# Mutating a nanobody against a PTS EIIB type-1 domain-containing protein

Target, PTS EIIB type-1 domain-containing protein: MSTRHGNRNEEEPMADIKAADIIAALGGVDNIEEVEGCITRLRVEVEDGDLVDKAALQAAGAQAVVGGGTGWQVIVGTVADNLAQDIQDEL

Starting nanobody, numbered sequentially: DVQLVESGGGVVQPGGSLRLSCVASGYLSDINIVGWYRQAPGKEREKVAHIFLSGRAFYADSAKGRFTISRDESKNTVYLQMNSLRPEDTAAYYCRAVFEGEPGAYWGQGTLVTVSS

Modelled complex:
């Protein structure tokens, strides 16, 4: 957790999921009503489920996407709680 | 800065047709989703149709069979072809876009559609 960027020497793994990509794939900030992390999942409530793009969620790094209508679970791995917080900070 | 500009609104008789255009400019990434929304006086805004980058389109029940959303080959312009127009289609129509990698949605200024005899 260095705020000084110069001491990071780690490779960015392919599992580096960005909150902005997830939000866009969920139809943008104004489509998201609730997001919470649950172990390896994001539990998401949206206003309009037809705006959810499962292919875009997978392209953003989701391992799986389950649900429909207004309720969705996005499998992201052990980063779920951190990612949920990052998403909530954008809302 | 991203800008969305709608055009093509106007006055038409019932049963007529209009084609709305939404031109996007100033964006740095592809449009993930573009949709048309409308708001009649005294009513809440409602979705009419949207289209994903893939070309997959969705329609509100009120629009199915009468309206067609499409994107041009450059993907910087989205159209709403409105056929068999009815007085209840009278509203301000707004374009909304979400861009890949960006959390916010962008809105245009709106274009007015009036359907009356």
């Amino acid at each position: 957790m260095s705020t000084r960027h110069g001491n990071r020497n780690e490779e960015e793994p392919m599992a580096d999921i960005k909150a902005a990509d997830i939000i866009a794939a969920l139809g943008g900030v104004d489509n998201i009503e609730e997001v919470e992390g649950c172990i390896t999942r994001l539990r998401v409530e949206v206003e309009d489920g037809d705006l959810v793009d499962k292919a875009a969620l997978q392209a953003a790094g989701a391992q799986a996407v389950v649900g429909g209508g207004t309720g969705w679970q996005v499998i992201v791995g052990t980063v779920a709680d951190n990612l949920a917080q990052d998403i909530q900070d954008e809302l | 800065d991203v800008q969305l500009v709608e055009s093509g609104g106007g006055v038409v008789q019932p049963g007529g047709s209009l084609r709305l255009s939404c031109v996007a400019s100033g964006y740095l990434s592809d449009i993930n989703i573009v949709g048309w929304y409308r708001q009649a006086p005294g009513k809440e805004r409602e979705k009419v149709a949207h289209i994903f980058l893939s070309g997959r389109a969705f329609y509100a029940d009120s629009a199915k069979g009468r309206f067609t959303i499409s994107r041009d080959e450059s993907k910087n312009t989205v159209y709403l072809q409105m056929n068999s127009l009815r007085p209840e289609d009278t509203a301000a129509y707004y374009c909304r876009a979400v861009f890949e990698g960006e959390p916010g949605a962008y809105w245009g200024q709106g274009t007015l559609v009036t359907v009356s005899s």

All structures and binding effects were computed, and none was measured experimentally.

## D to S at position 30

The binder's D30, in CDR1, had no stable contact with the target. Predicted binding after its mutation to serine was about the same. Serine made no lasting contact either, and the starting design remained the template.

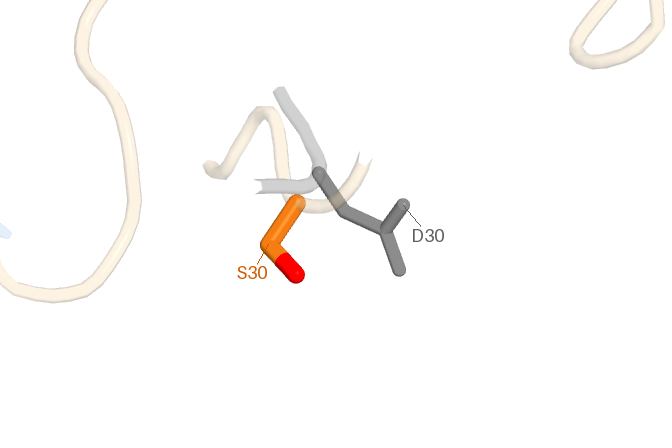
D to S at position 30, old side chain gray and new orange, with no target residue (otherwise blue) near enough to draw. The close-ups each come from a single predicted structure, whose polar contacts are dashed; the description keeps to bonds found in a majority of the models.

## H to Y at position 50, R to I at position 96

In CDR2, H50 lay against target D50 and L51 and hydrogen-bonded to the D50 backbone. In CDR3, R96 bonded to the backbone of target G27 and formed a salt bridge with target D30. Substituting tyrosine and isoleucine was predicted to be highly detrimental. No reliable pose emerged, perhaps partly because isoleucine could supply neither polar interaction.

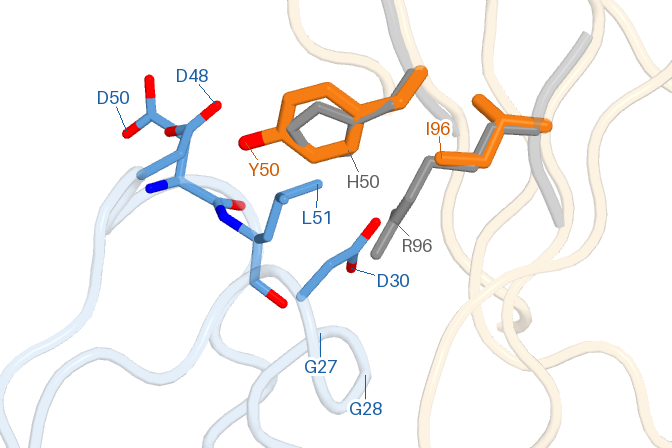
H to Y at position 50 and R to I at 96, overlaid on the template pose beside target G27, G28, D30, D48, D50 and L51.

## H to Y at position 50

This variant changed only the histidine against target D50 and L51. The calculation suggested much poorer binding, again without a trustworthy pose. Tyrosine alone was therefore enough to disrupt the model, probably because its longer side chain could not reproduce histidine's backbone hydrogen bond in the same space.

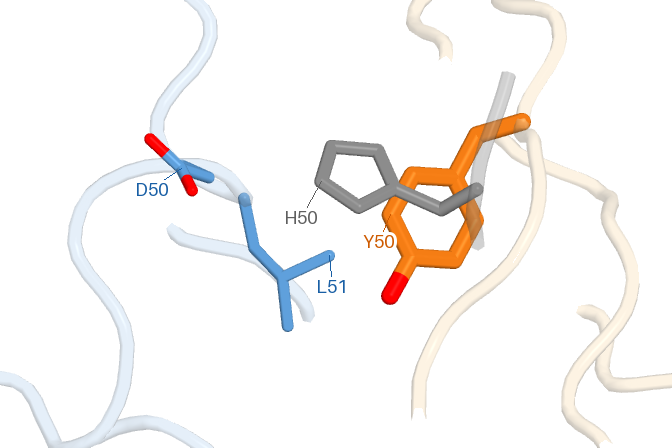
H to Y at position 50, with target D50 and L51.

## E to F at position 102, G to H at position 104

In CDR3, E102 grazed target A20 and A24, and G104 grazed target V29. The model estimated that the two mutations boosted binding, and both entered the template. F102 remained peripheral, whereas H104 packed against V29. Either that packing or the removal of a negative charge near an acidic target could have helped.

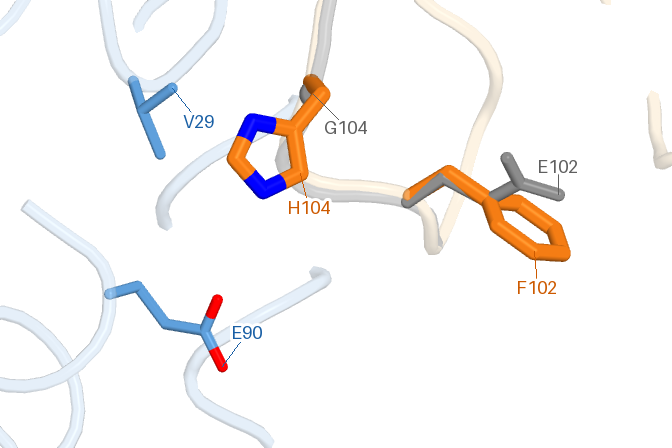
E to F at position 102 and G to H at 104, with target V29 and E90.

## N to D at position 32, V to A at 98, F to L at 99, G to L at 101

The binder's N32 hydrogen-bonded to the backbone of target A24, and V98 rested on target A24 and G28. F99 and G101 brushed A24, with G101 also near target A20 and D21. Relative to the template, this variant was a far poorer predicted binder and could not be placed reliably. Thinner packing at 98 or added negative charge at 32 may have contributed.

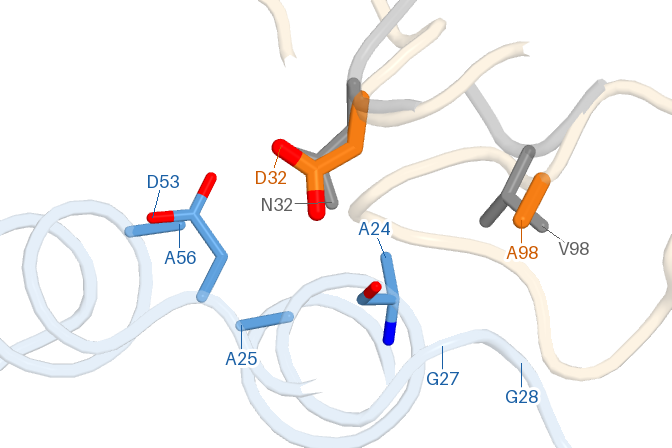
N to D at position 32 and V to A at 98, overlaid on the template pose beside target A24, A25, G27, G28, D53 and A56.

## P to G at position 103

P103 in CDR3 sat against target I23 and shared a backbone hydrogen bond with target V29. With glycine, the modelled interface bound far worse. The hydrogen bond survived, but the I23 packing vanished. Having no side chain, glycine probably left that hydrophobic spot uncovered and loosened the loop.

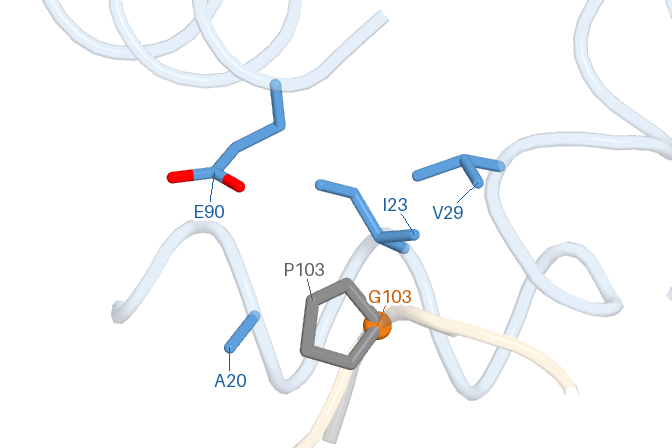
P to G at position 103, with target A20, I23, V29 and E90.

## I to Y at position 33, P to Y at position 103

Tyrosines replaced I33, which touched target L51 from CDR1, and the proline against target I23. Predicted binding was much weaker. Yet Y33 kept L51 and added packing and a hydrogen bond at target G27, while Y103 kept proline's contacts and reached target A20 and E90. Those gains did not explain the result, although the binder's E100 now lay near target D21, a possible repulsion.

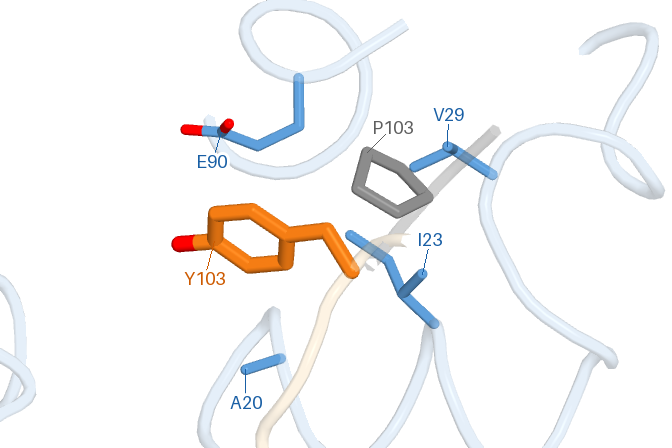
P to Y at position 103, with target A20, I23, V29 and E90.

## H to Y at position 50, R to Q at 96, F to N at 102, H to Y at 104

H50 and R96 made polar contacts with target D50, G27 and D30, F102 skimmed target A20 and A24, and H104 covered target V29. The combination was computed to be severely detrimental and gave no dependable pose. Tyrosine at 50 had done that alone, so the other mutations could not be judged.

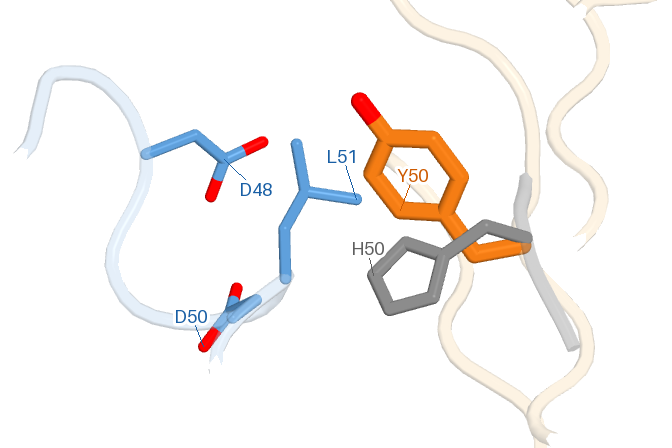
H to Y at position 50, overlaid on the template pose beside target D48, D50 and L51.

## F to R at position 52, F to L at position 102

F52 in CDR2 lay across target L51 and D53, while F102 only grazed the target. Modelling suggested far poorer binding. The nanobody adopted a different pose, with R52 bonding to the backbones of target V29 and I32 and touching L91, and L102 near target E34. Losing the aromatic cover over L51 may have undermined the original arrangement.

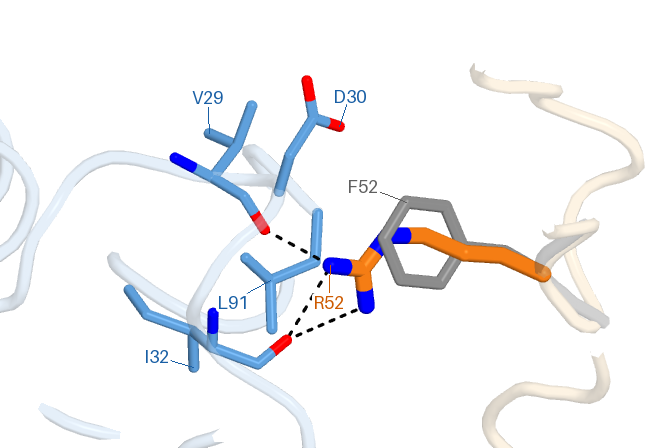
F to R at position 52, with the template overlaid on the new pose beside target V29, D30, I32 and L91.

## E to R at position 100

E100 in CDR3 had no persistent target contact. The model estimated that arginine boosted binding greatly, and it joined the template. R100 only brushed target D21 and A24, and the binder's N32 lost its hydrogen bond to A24. With no new salt bridge, the likeliest explanation was relief of repulsion between the old glutamate and target D21.

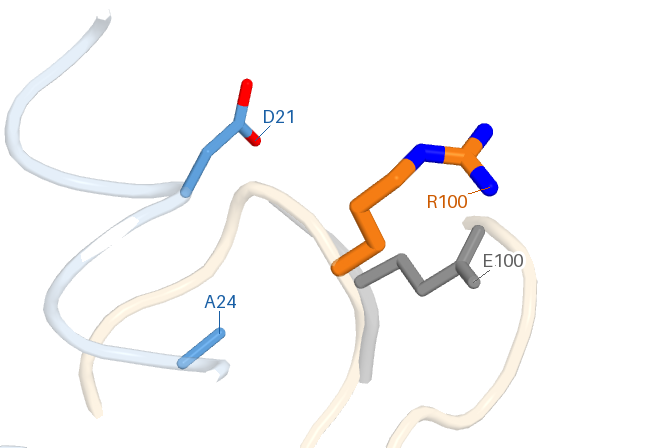
E to R at position 100, with target D21 and A24.

## F to L at position 99

F99 in CDR3 made only glancing contact with target A24. Leucine gave a roughly equivalent predicted binder and was not kept. It touched A24 just as lightly, although the binder's V98 lost its packing on target G28. The aromatic ring apparently contributed little.

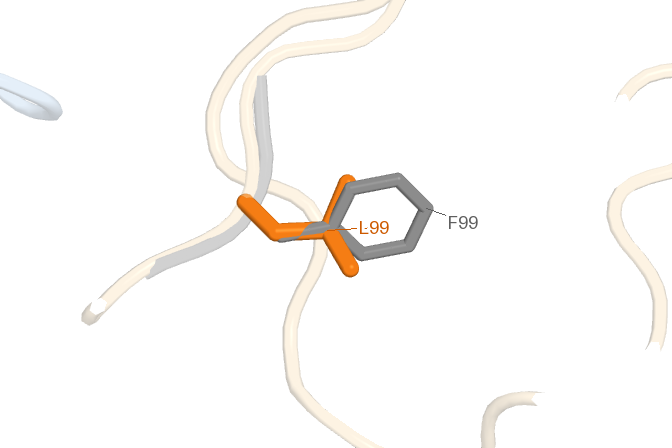
F to L at position 99, with no target residue near enough to draw.

## N to P at position 32, R to N at 96, V to A at 98, G to R at 101

In this template, N32 lay loosely by target A24, A25, D53 and A56. R96 held target G27 and D30, V98 covered target A24, G27 and G28, and the G101 backbone bonded to target D21. The variant was expected to bind far worse, and its pose was unresolved. Shortening both 96 and 98 plausibly stripped support from the target's glycine loop, though neither mutation was isolated.

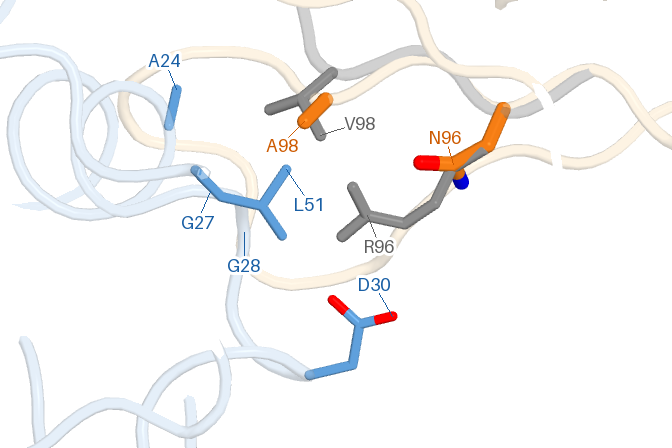
V to A at position 98 and R to N at 96, overlaid on the template pose beside target A24, G27, G28, D30 and L51.

## F to N at position 58, G to W at position 101

F58 in CDR2 leaned on target D50, and G101 hydrogen-bonded to target D21. Computed binding after these mutations was much weaker. N58 still contacted D50, but W101 lost the hydrogen bond and merely grazed target A20 and D21. Tryptophan may have disfavored a backbone shape open to glycine, though losing the ring at 58 could also have mattered.

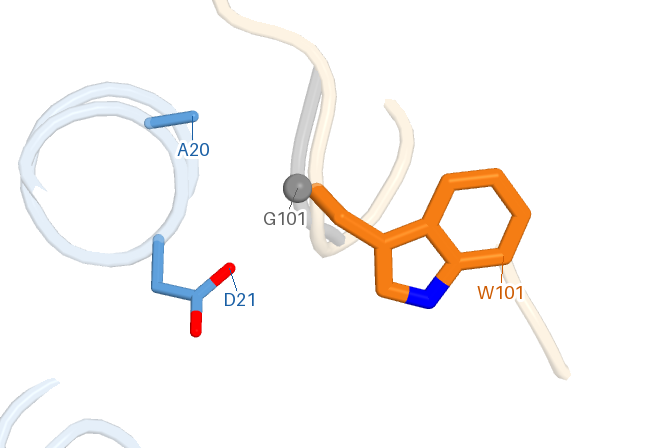
G to W at position 101, with target A20 and D21.

## N to R at position 32

N32 in CDR1 sat lightly between target A24 and A25 on one side and D53 and A56 on the other. Arginine was predicted to be strongly detrimental, leaving no credible pose. Despite the nearby aspartate, this alanine-lined site was probably too cramped and nonpolar for a long, charged side chain.

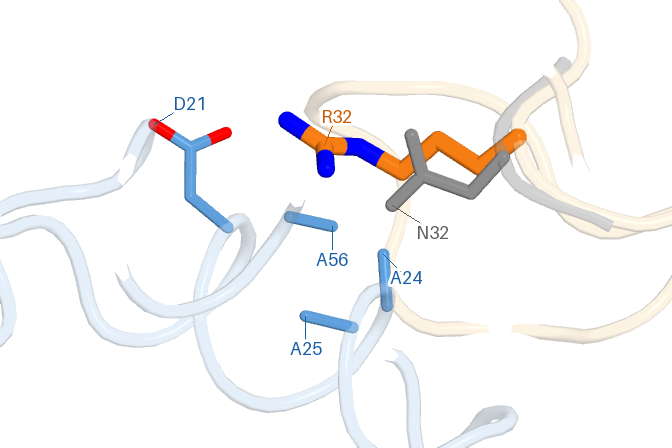
N to R at position 32, overlaid on the template pose beside target D21, A24, A25 and A56.

## N to D at position 32, F to K at 52, F to Q at 58, G to R at 101

N32 bordered those alanines, F52 covered target L51, V52 and D53, F58 met target D50, and G101 bonded to target D21. The calculation pointed to far poorer binding and settled on no clear pose. Trading two packing rings for flexible polar chains was one plausible cause among several.

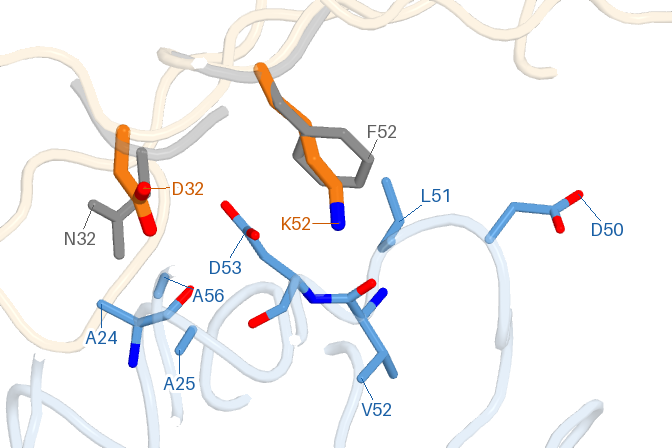
F to K at position 52 and N to D at 32, overlaid on the template pose beside target A24, A25, D50, L51, V52, D53 and A56.

## N to L at position 32, V to I at 34, S to T at 54, P to A at 103

N32 touched the target only lightly, V34 and S54 had no stable contacts, and P103 engaged target I23 and V29. Together the mutations made a better predicted binder, which became the template. L32 packed against target A24 and A56, while I34 and T54 still had no lasting contact. A103 preserved both the V29 hydrogen bond and the I23 packing that glycine had lost. Leucine's hydrophobic fit was a likely contributor, but it was not tested alone.

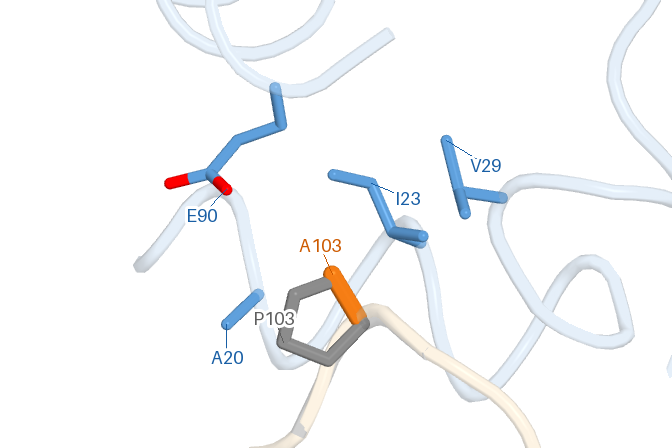
P to A at position 103, with target A20, I23, V29 and E90.

## H to R at position 50, F to L at 58, R to Y at 96, G to K at 101

H50 and F58 converged on target D50, R96 bridged to target D30, and G101 bonded to target D21. With all four replaced, the modelled interface bound far worse and had no reliable pose. New basic residues apparently could not make up for specific polar contacts, even against an acidic surface.

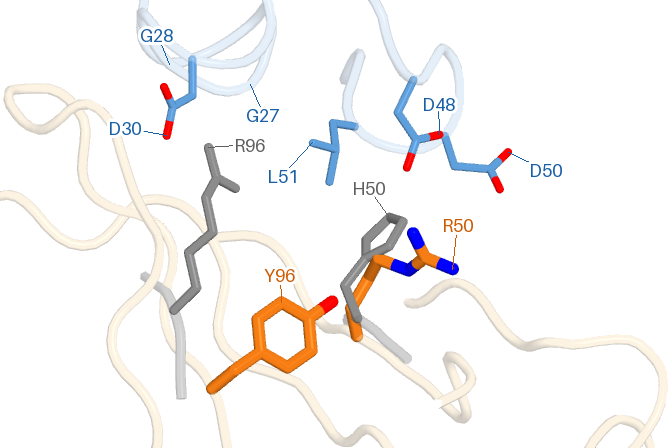
H to R at position 50 and R to Y at 96, with target G27, G28, D30, D48, D50 and L51.

## R to I at position 100

R100 lightly touched target D21, A24 and A59. Predicted binding with isoleucine was about the same, so arginine stayed. I100 grazed D21, while the binder's L32 gained packing on target A25 and V98 lost it on target G27. This supported the idea that removing glutamate had mattered more than adding a positive charge.

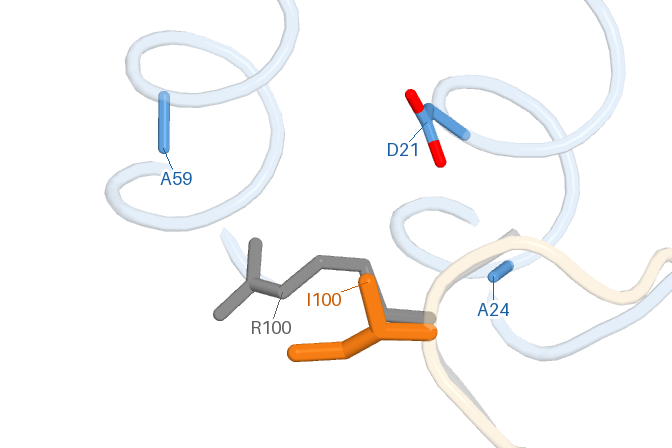
R to I at position 100, with target D21, A24 and A59.

## The final design and what the target favors

The best design overall: DVQLVESGGGVVQPGGSLRLSCVASGYLSDILIIGWYRQAPGKEREKVAHIFLTGRAFYADSAKGRFTISRDESKNTVYLQMNSLRPEDTAAYYCRAVFRGFAHAYWGQGTLVTVSS

It carried L32, I34, T54, R100, F102, A103 and H104. Its interface was confidently modelled, and it was predicted to bind far better than the start.

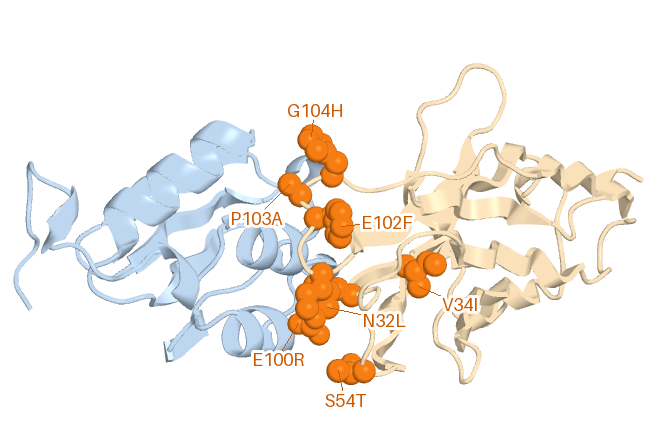
The final complex, target pale blue and binder pale orange, with side chains that differ from the start as orange spheres.

The predictions favored a binder that held two target loops with polar contacts surrounded by packing. At one loop, the binder's K47 paired with target D48, H50 bonded to the target's D50 backbone, and I33, F52 and F58 covered target D50, L51 and D53. At the other, R96 engaged target G27 and D30, with V98 and H104 packing nearby. Several of these roles were inferred from contacts and combined mutations, and K47 was never varied.

Along the target helix spanning A20 to A25, the models favored a binder with leucine at 32, no negative charge at 100, glycine at 101, and a compact alanine or proline at 103. Binder positions 30 and 99 tolerated the changes tried. The predictions argued directly against tyrosine at 50, arginine at 32 and glycine at 103, and every combination that replaced F52, F58, R96, V98 or G101 also fared far worse.